# Editing a helical minibinder against a GIY-YIG nuclease family protein

The starting design is an acidic, 65-residue minibinder that lays its second and third helices against a basic face of a GIY-YIG nuclease family protein from Bacillaceae.

Target: MMKDVIEEQLYRLEILPLSNIKWKKFDLCLYSDSSNQEYLNAKKKIRECVPKGTSGVYILTNKEKVLYIGESEKNIHSRLRRHIDKIYVRTDSRSDFFKLKEHQGLLSIYYWSLPPNLVDKRKNIEALLTNALEPEYKKWDLKNQMDRLETAFSEIDQGFN

Starting binder: QFTLDELITIYIELVIEGEESGVSPEFLEEFYEVVVDVEEDEDDEDDAIEEIEAIIAVLERELNQ

The predicted pose of the binder on its target:
């Protein structure tokens, strides 16, 4: 089983568990129907907890569920601020996942500031974590891609191009 | 589709209106954070535009209450 092998490797490399000292953690709370002050407080919390110019990998969780895993070469801080916007104000299709009630509220955010010699490996690290932790966003996105393919094949059968 | 300079102008006008209405100065702080990231080449301008648009939308909600 590929997941189990990858997860074991991440433990041997001391990347997992997320309680490892490599990971910094902070919490914030935000719903789509929160007050504007709560929105500003969430942005301020990110600014207080994540130094500017932090390169690395981050993980969004709700309670015990891993929601999303991402990376940035330059600035995890700005990527997290944009996730706040997806919860609160953005209405594009990618924001649909973050608008679901079970994906809002108390969020625990883990991030690992990569040393310079590992920054180029950030996408590989993110991919390994994605395979090991199976974030809910990946499951959701894959389902949407499969649904689009089924629609496309149905349209081809009916003469739609 | 506003450029970054146009959004800065729109935002400044809204902040002035907000000061007269007692709106939180923290909006300016968040706006500044976005602009500084672009100026320091730590963020992409297109992504910053999206974030400024979001901040403006939130500020407009505040001003229209």

All structures and binding effects here are computed rather than measured.

On binder helix 2, Phe27 rests against target Leu40, while acidic side chains pair with target Arg47, Lys52, Lys74 and Arg81. On helix 3, Glu51 bridges to target Lys43, Arg81 and Arg82, and Val58 nestles among target Asn36, Tyr39, Tyr88 and Val89. Each trial edits the incumbent, the best design so far.

## Trial 1: E42N + D47F + E51Y

E42N + D47F + E51Y is a large predicted setback. No reliable pose emerges. Binder Asp47 lay against target Arg82 and Glu51 supplied salt bridges, so stripping charge opposite this basic patch is a plausible cause.

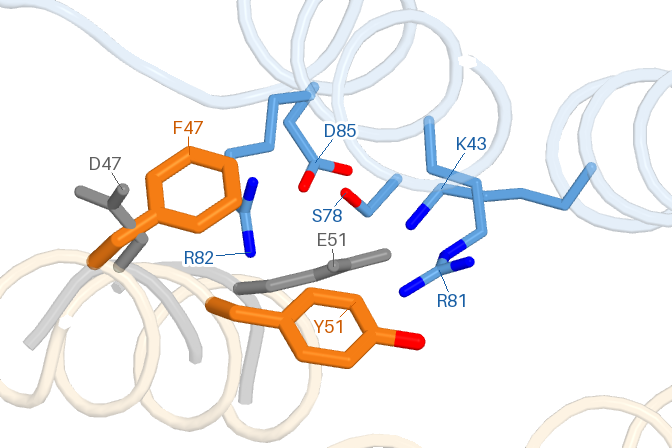
E51Y and D47F overlaid on the earlier pose near target Lys43, Arg81 and Arg82, with old side chains gray, new ones orange and target residues blue. Dashes in these pictures mark polar contacts in a single prediction; a bond that most other predictions lack is treated as absent in the text.

## Trial 2: E30P + E33D + D41L

E30P + E33D + D41L is expected to make a worse binder. Positions 30 and 33 let go of target Arg47, position 41 gives up its bonds to target Lys74, and the pose shifts. Proline may also strain helix 2.

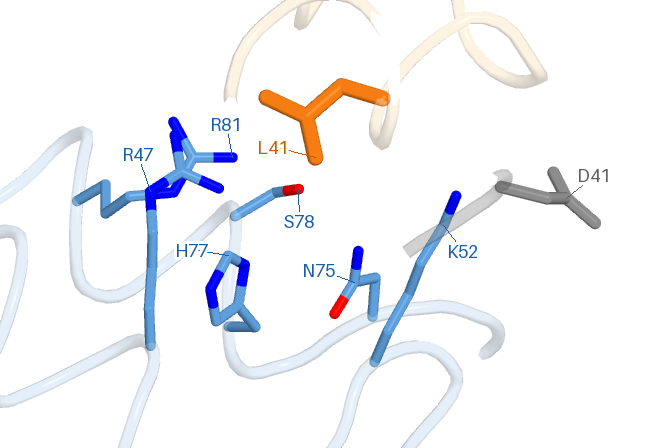
D41L near target Lys52, Asn75, His77 and Arg81, with the old binder overlaid on the new pose.

## Trial 3: E26R + V34R + R61L

With E26R + V34R + R61L, the complex is predicted to be much weaker. Binder Glu26 had hydrogen-bonded to target Gln37, and Val34 grazed target Arg81. Added arginines may be repelled here, though the pose is too uncertain to tell.

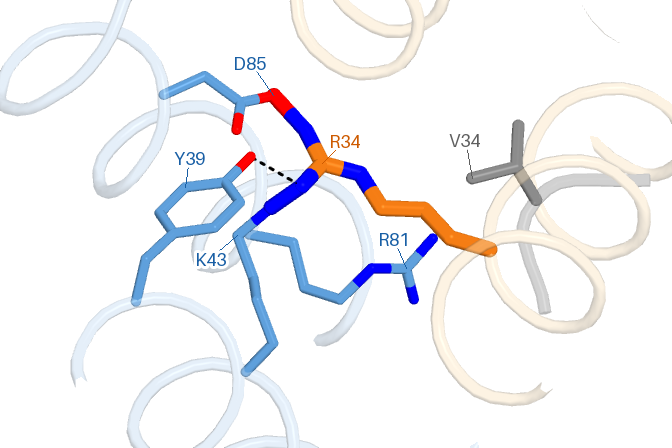
V34R near target Lys43 and Arg81.

## Trial 4: E26S + E30Q + D47K

The E26S + E30Q + D47K variant's predicted engagement fades sharply. It has no convincing placement. The edits remove the acid paired with target Arg47 and put a lysine where target Arg82 made contact, both plausibly costly.

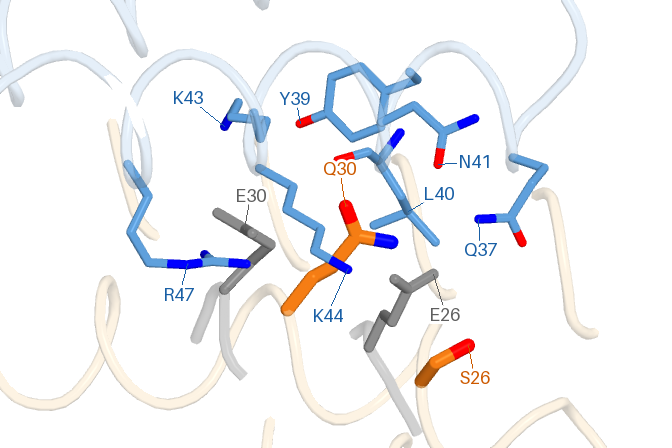
E30Q and E26S overlaid on the earlier pose near target Gln37, Leu40 and Arg47.

## Trial 5: D47E + E50D + E51Y

For D47E + E50D + E51Y, the prediction is a major setback. The docking is again uncertain. Two edits keep their charge, so suspicion falls on losing binder Glu51's salt bridges, although that edit is not isolated.

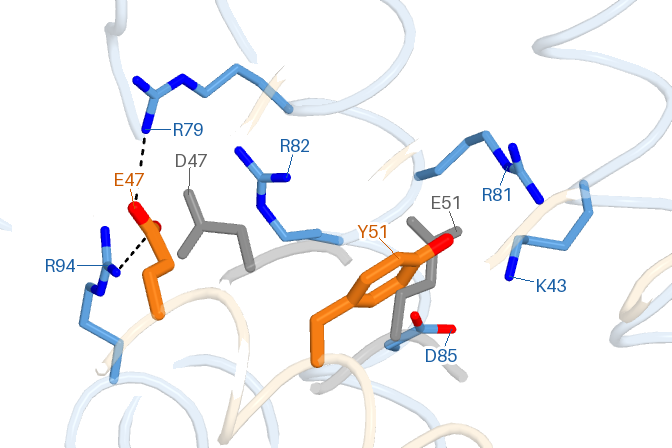
E51Y and D47E near target Lys43, Arg81 and Arg82.

## Trial 6: I49A + I55T + A57I

I49A + I55T + A57I is predicted to be a far better binder. Binder Ile57 packs against target Val89, which alanine only brushed, plausibly improving hydrophobic burial. Thr55 grazes target Tyr39, and position 49 stays off the interface. The pose shifts, moving binder Glu30 from target Arg47 to Gln37 and Leu40. Credit cannot be divided, and all three edits carry forward.

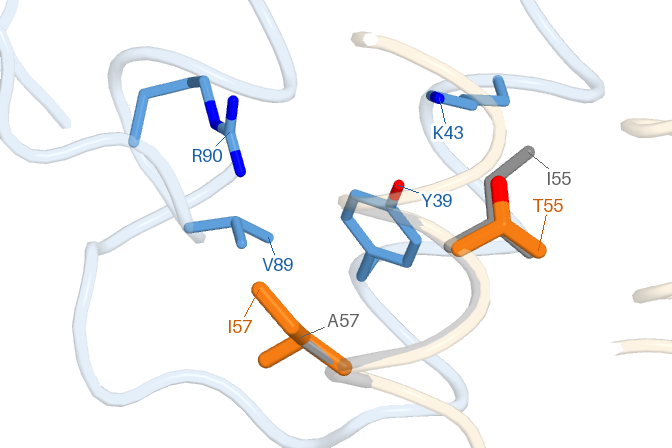
A57I and I55T near target Tyr39 and Val89.

## Trial 7: F31Y

When F31Y is introduced, the modelled complex is much weaker. Either ring packs against target Leu40, so the contacts do not explain it. The hydroxyl may be awkward to bury.

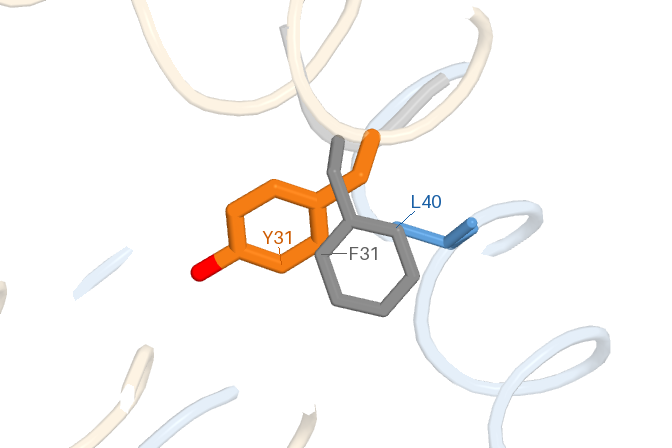
F31Y beside target Leu40.

## Trial 8: F31E + D47E + E62K

Predicted engagement falls steeply with F31E + D47E + E62K. No dependable pose remains. A charge replaces the ring against target Leu40, and binder Glu62, which hydrogen-bonded to target Asn36, reverses sign. Either could hurt.

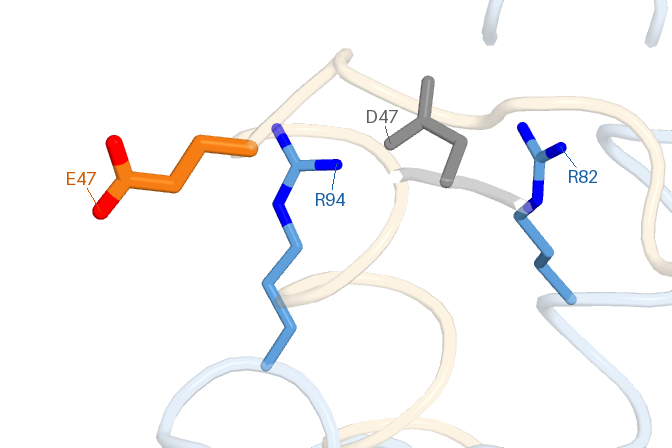
D47E overlaid on the earlier pose near target Arg82 and Arg94.

## Trial 9: D43E + D47Y + E51K

D43E + D47Y + E51K comes out as a large computed setback. The binder finds no settled position. Its Asp43 and Asp47 had paired with target Arg82, and lysine at 51 would likely repel Glu51's former partners, target Lys43 and Arg81.

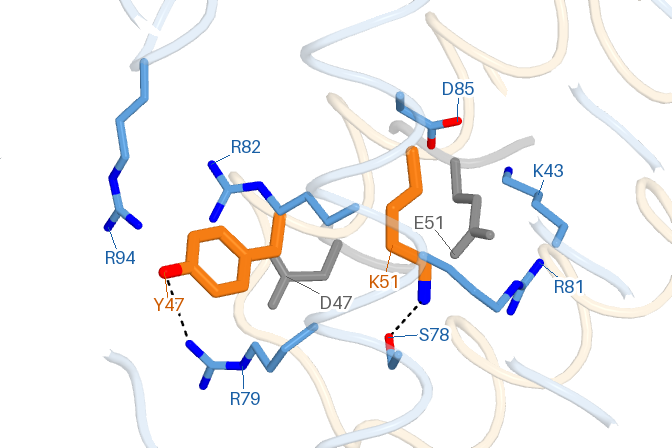
E51K and D47Y near target Lys43, Arg81 and Arg82.

## Trial 10: D37F

D37F is expected to bind far worse. Binder Asp37 sat among target Arg47, Lys52, His77 and Arg81, forming salt bridges to Arg47 and Lys52. Phenylalanine keeps only packing with Lys52, and the pose shifts, pulling binder Phe31 off target Leu40. This basic hollow appears to need a small acid.

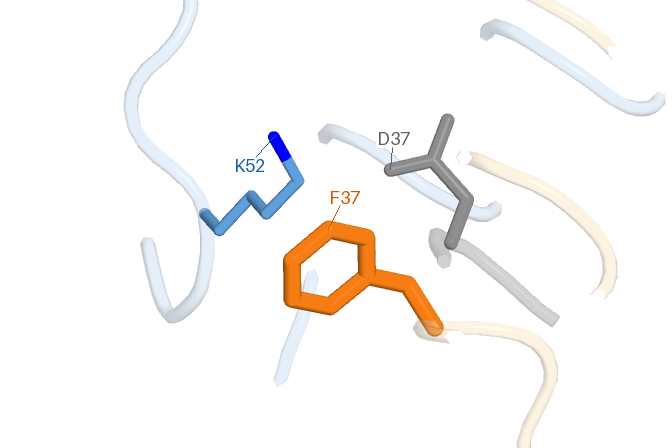
D37F beside target Lys52, with the old binder overlaid on the new pose.

## Trial 11: E30H + V34E + A48D

With E30H + V34E + A48D, predicted binding is much weaker. No clear pose survives. Binder Glu30 had touched target Gln37 and Leu40, and Val34 lay against target Lys43. Ala48 made no lasting contact, so charge there may disturb the fold.

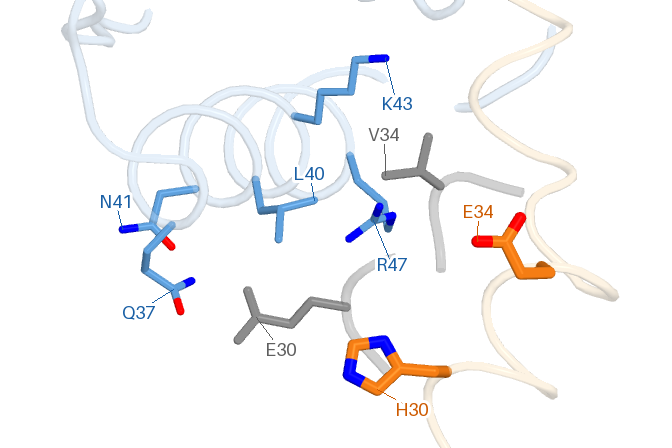
V34E and E30H overlaid on the earlier pose near target Gln37, Leu40 and Lys43.

## Trial 12: E51Q + E53P + R61N

The E51Q + E53P + R61N variant is expected to lose much of its engagement. Its placement is unreliable. The edits remove acids paired with target Lys43, Arg81 and Arg90, and proline may break helix 3.

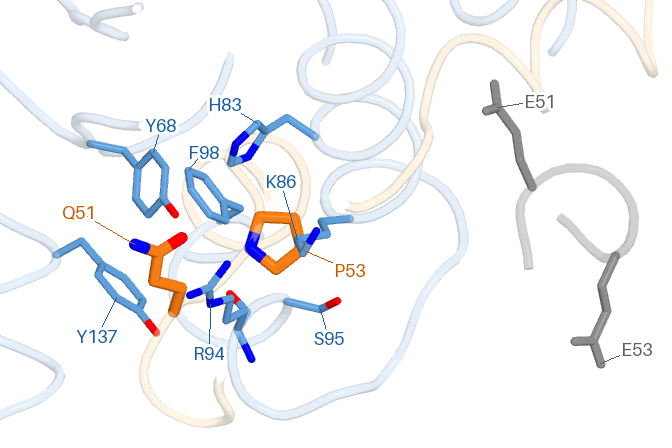
E51Q and E53P overlaid on the earlier pose, with target His83, Lys86 and Arg94 among the residues drawn.

## Trial 13: D47L

D47L is a predicted improvement. Leucine surrenders the salt bridge to target Arg82 and only skims it, so the local contacts give no explanation. Elsewhere, binder Glu33 pairs with target Arg47 and binder Asp41 engages target Asn75, suggesting a subtle reseating. The edit carries forward: position 47 need not be acidic.

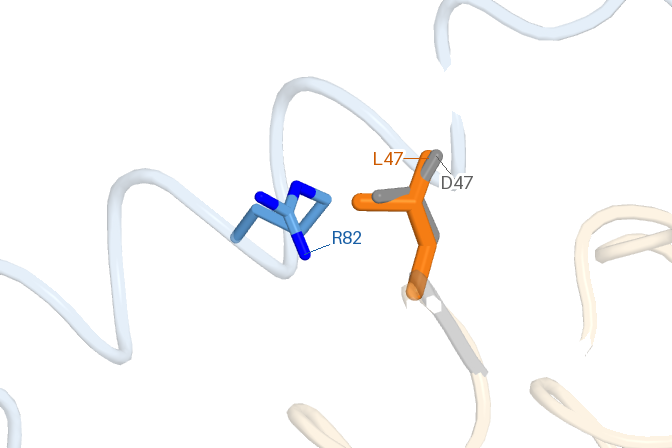
D47L beside target Arg82.

## Trial 14: E42D + I57T + Q65S

E42D + I57T + Q65S is predicted to bind worse. Position 42 trades a hydrogen bond to target Ser78 for a salt bridge to Lys74, while binder Asp41 releases target Asn75. Thr57 still meets target Val89, but offers less nonpolar surface, which may contribute.

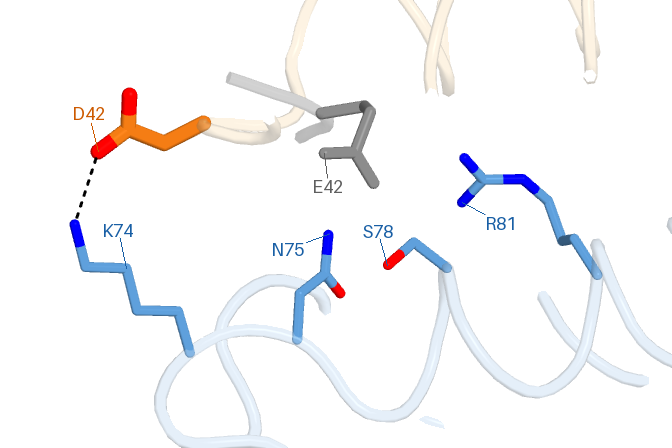
E42D near target Lys74, Asn75 and Ser78.

## Trial 15: E40Q + E50D + A54G

Introducing E40Q + E50D + A54G greatly weakens the modelled complex. Position 40's salt bridge to target Lys52 becomes a hydrogen bond, and position 50 loses its pairing with target Arg82. Glycine gives up Ala54's packing against target Asp85 and Val89 and may loosen the helix.

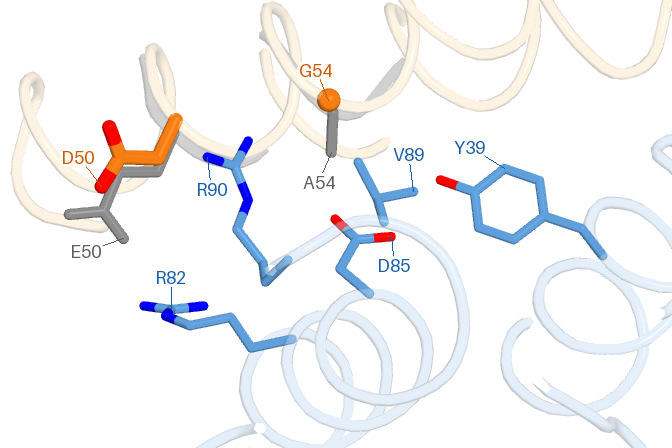
A54G and E50D near target Arg82, Asp85, Val89 and Arg90.

## Trial 16: F27M + E30Q + D41T

Computed engagement strengthens with F27M + E30Q + D41T. Binder Met27 stays against target Gln37 but leaves Leu40, which binder Gln30 now covers while keeping the hydrogen bond to Gln37. Binder Thr41 retains the backbone bond to target Asn75, packs against His77, and hydrogen-bonds to Arg81 in place of a salt bridge. Closer fit may offset the lost charge. All three carry forward, with no single edit credited.

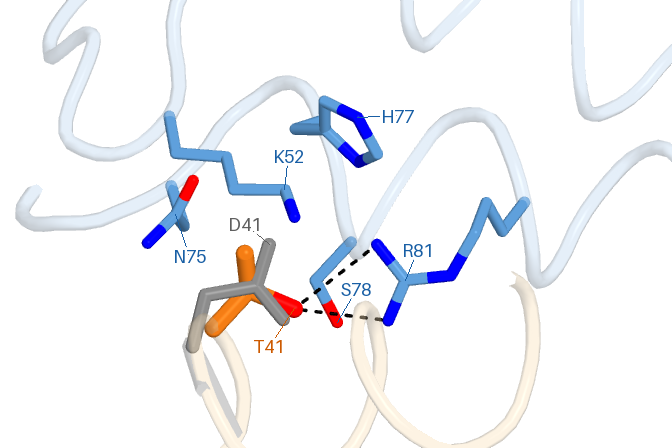
D41T among target Lys52, Asn75, His77 and Arg81.

## Trial 17: M27I + T41Q + T55F

M27I + T41Q + T55F is a severe predicted setback. Binder Ile27 moves from target Gln37 to Leu40, and Gln41 loses the hydrogen bond to target Arg81. Binder Phe55 gains packing against target Tyr39 and Lys43, yet binder Asp37 loses its salt bridge to target Lys52. The added bulk may displace helix 2.

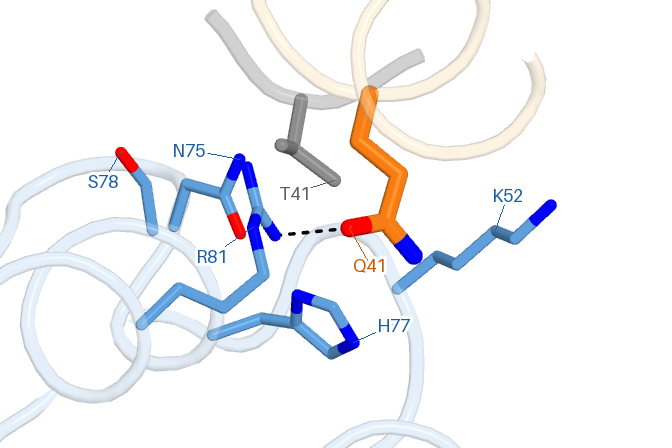
T41Q near target Lys52, Asn75, His77 and Arg81.

## Trial 18: Q30M

Q30M is expected to be a roughly neutral change. Methionine drops the hydrogen bond to target Gln37 and packs against target Leu40, Asn41 and Lys44, apparently an even trade. The incumbent keeps Gln30.

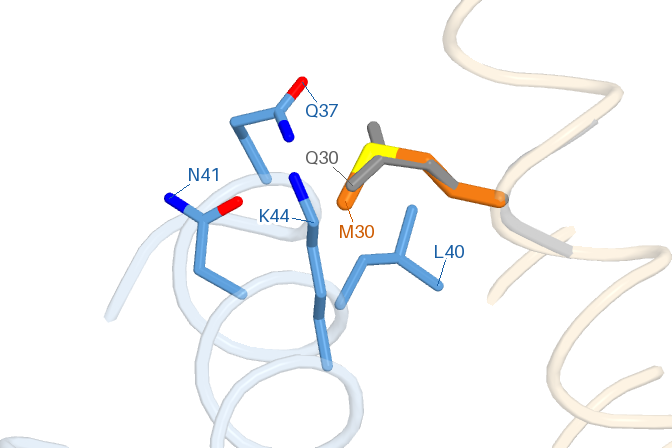
Q30M near target Gln37, Leu40, Asn41 and Lys44.

## The resulting design

The best design comes from trial 16 and carries F27M + E30Q + D41T + D47L + I49A + I55T + A57I. Its interface is confidently modelled, and it is predicted to bind far better than the start.

Final binder: QFTLDELITIYIELVIEGEESGVSPEMLEQFYEVVVDVEETEDDEDLAAEEIEATIIVLERELNQ

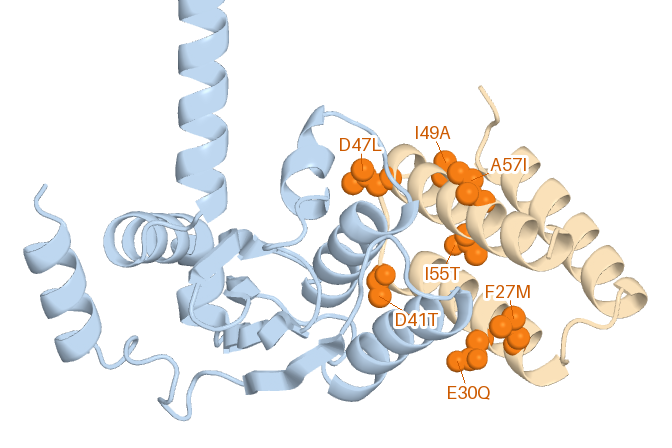
The whole final complex, with the target pale blue, the binder pale orange and side chains that differ from the start as orange spheres.

## What this target wants

The predictions favor acids at selected binder positions, above all Asp37 facing target Arg47 and Lys52. Glu33 and Glu40 reinforce that patch, and Glu51 pairs with target Lys43 and Arg81. Every variant replacing Glu51 fares badly, though always with other edits present.

Around those charges, the models favor close packing: binder Phe31 against target Leu40, Ala54 and Ile57 against target Val89, and Val58 against target Tyr39 and Tyr88. Uncharged residues also serve, with Met27 by target Gln37, glutamine or methionine at 30, Thr41 by target Asn75 and His77, and Leu47 by target Arg82.

The clearest things to avoid are tyrosine at 31 and phenylalanine at 37, each tested alone. Combined edits also argue, less firmly, against added positive charge and against proline or glycine within the contacting helices.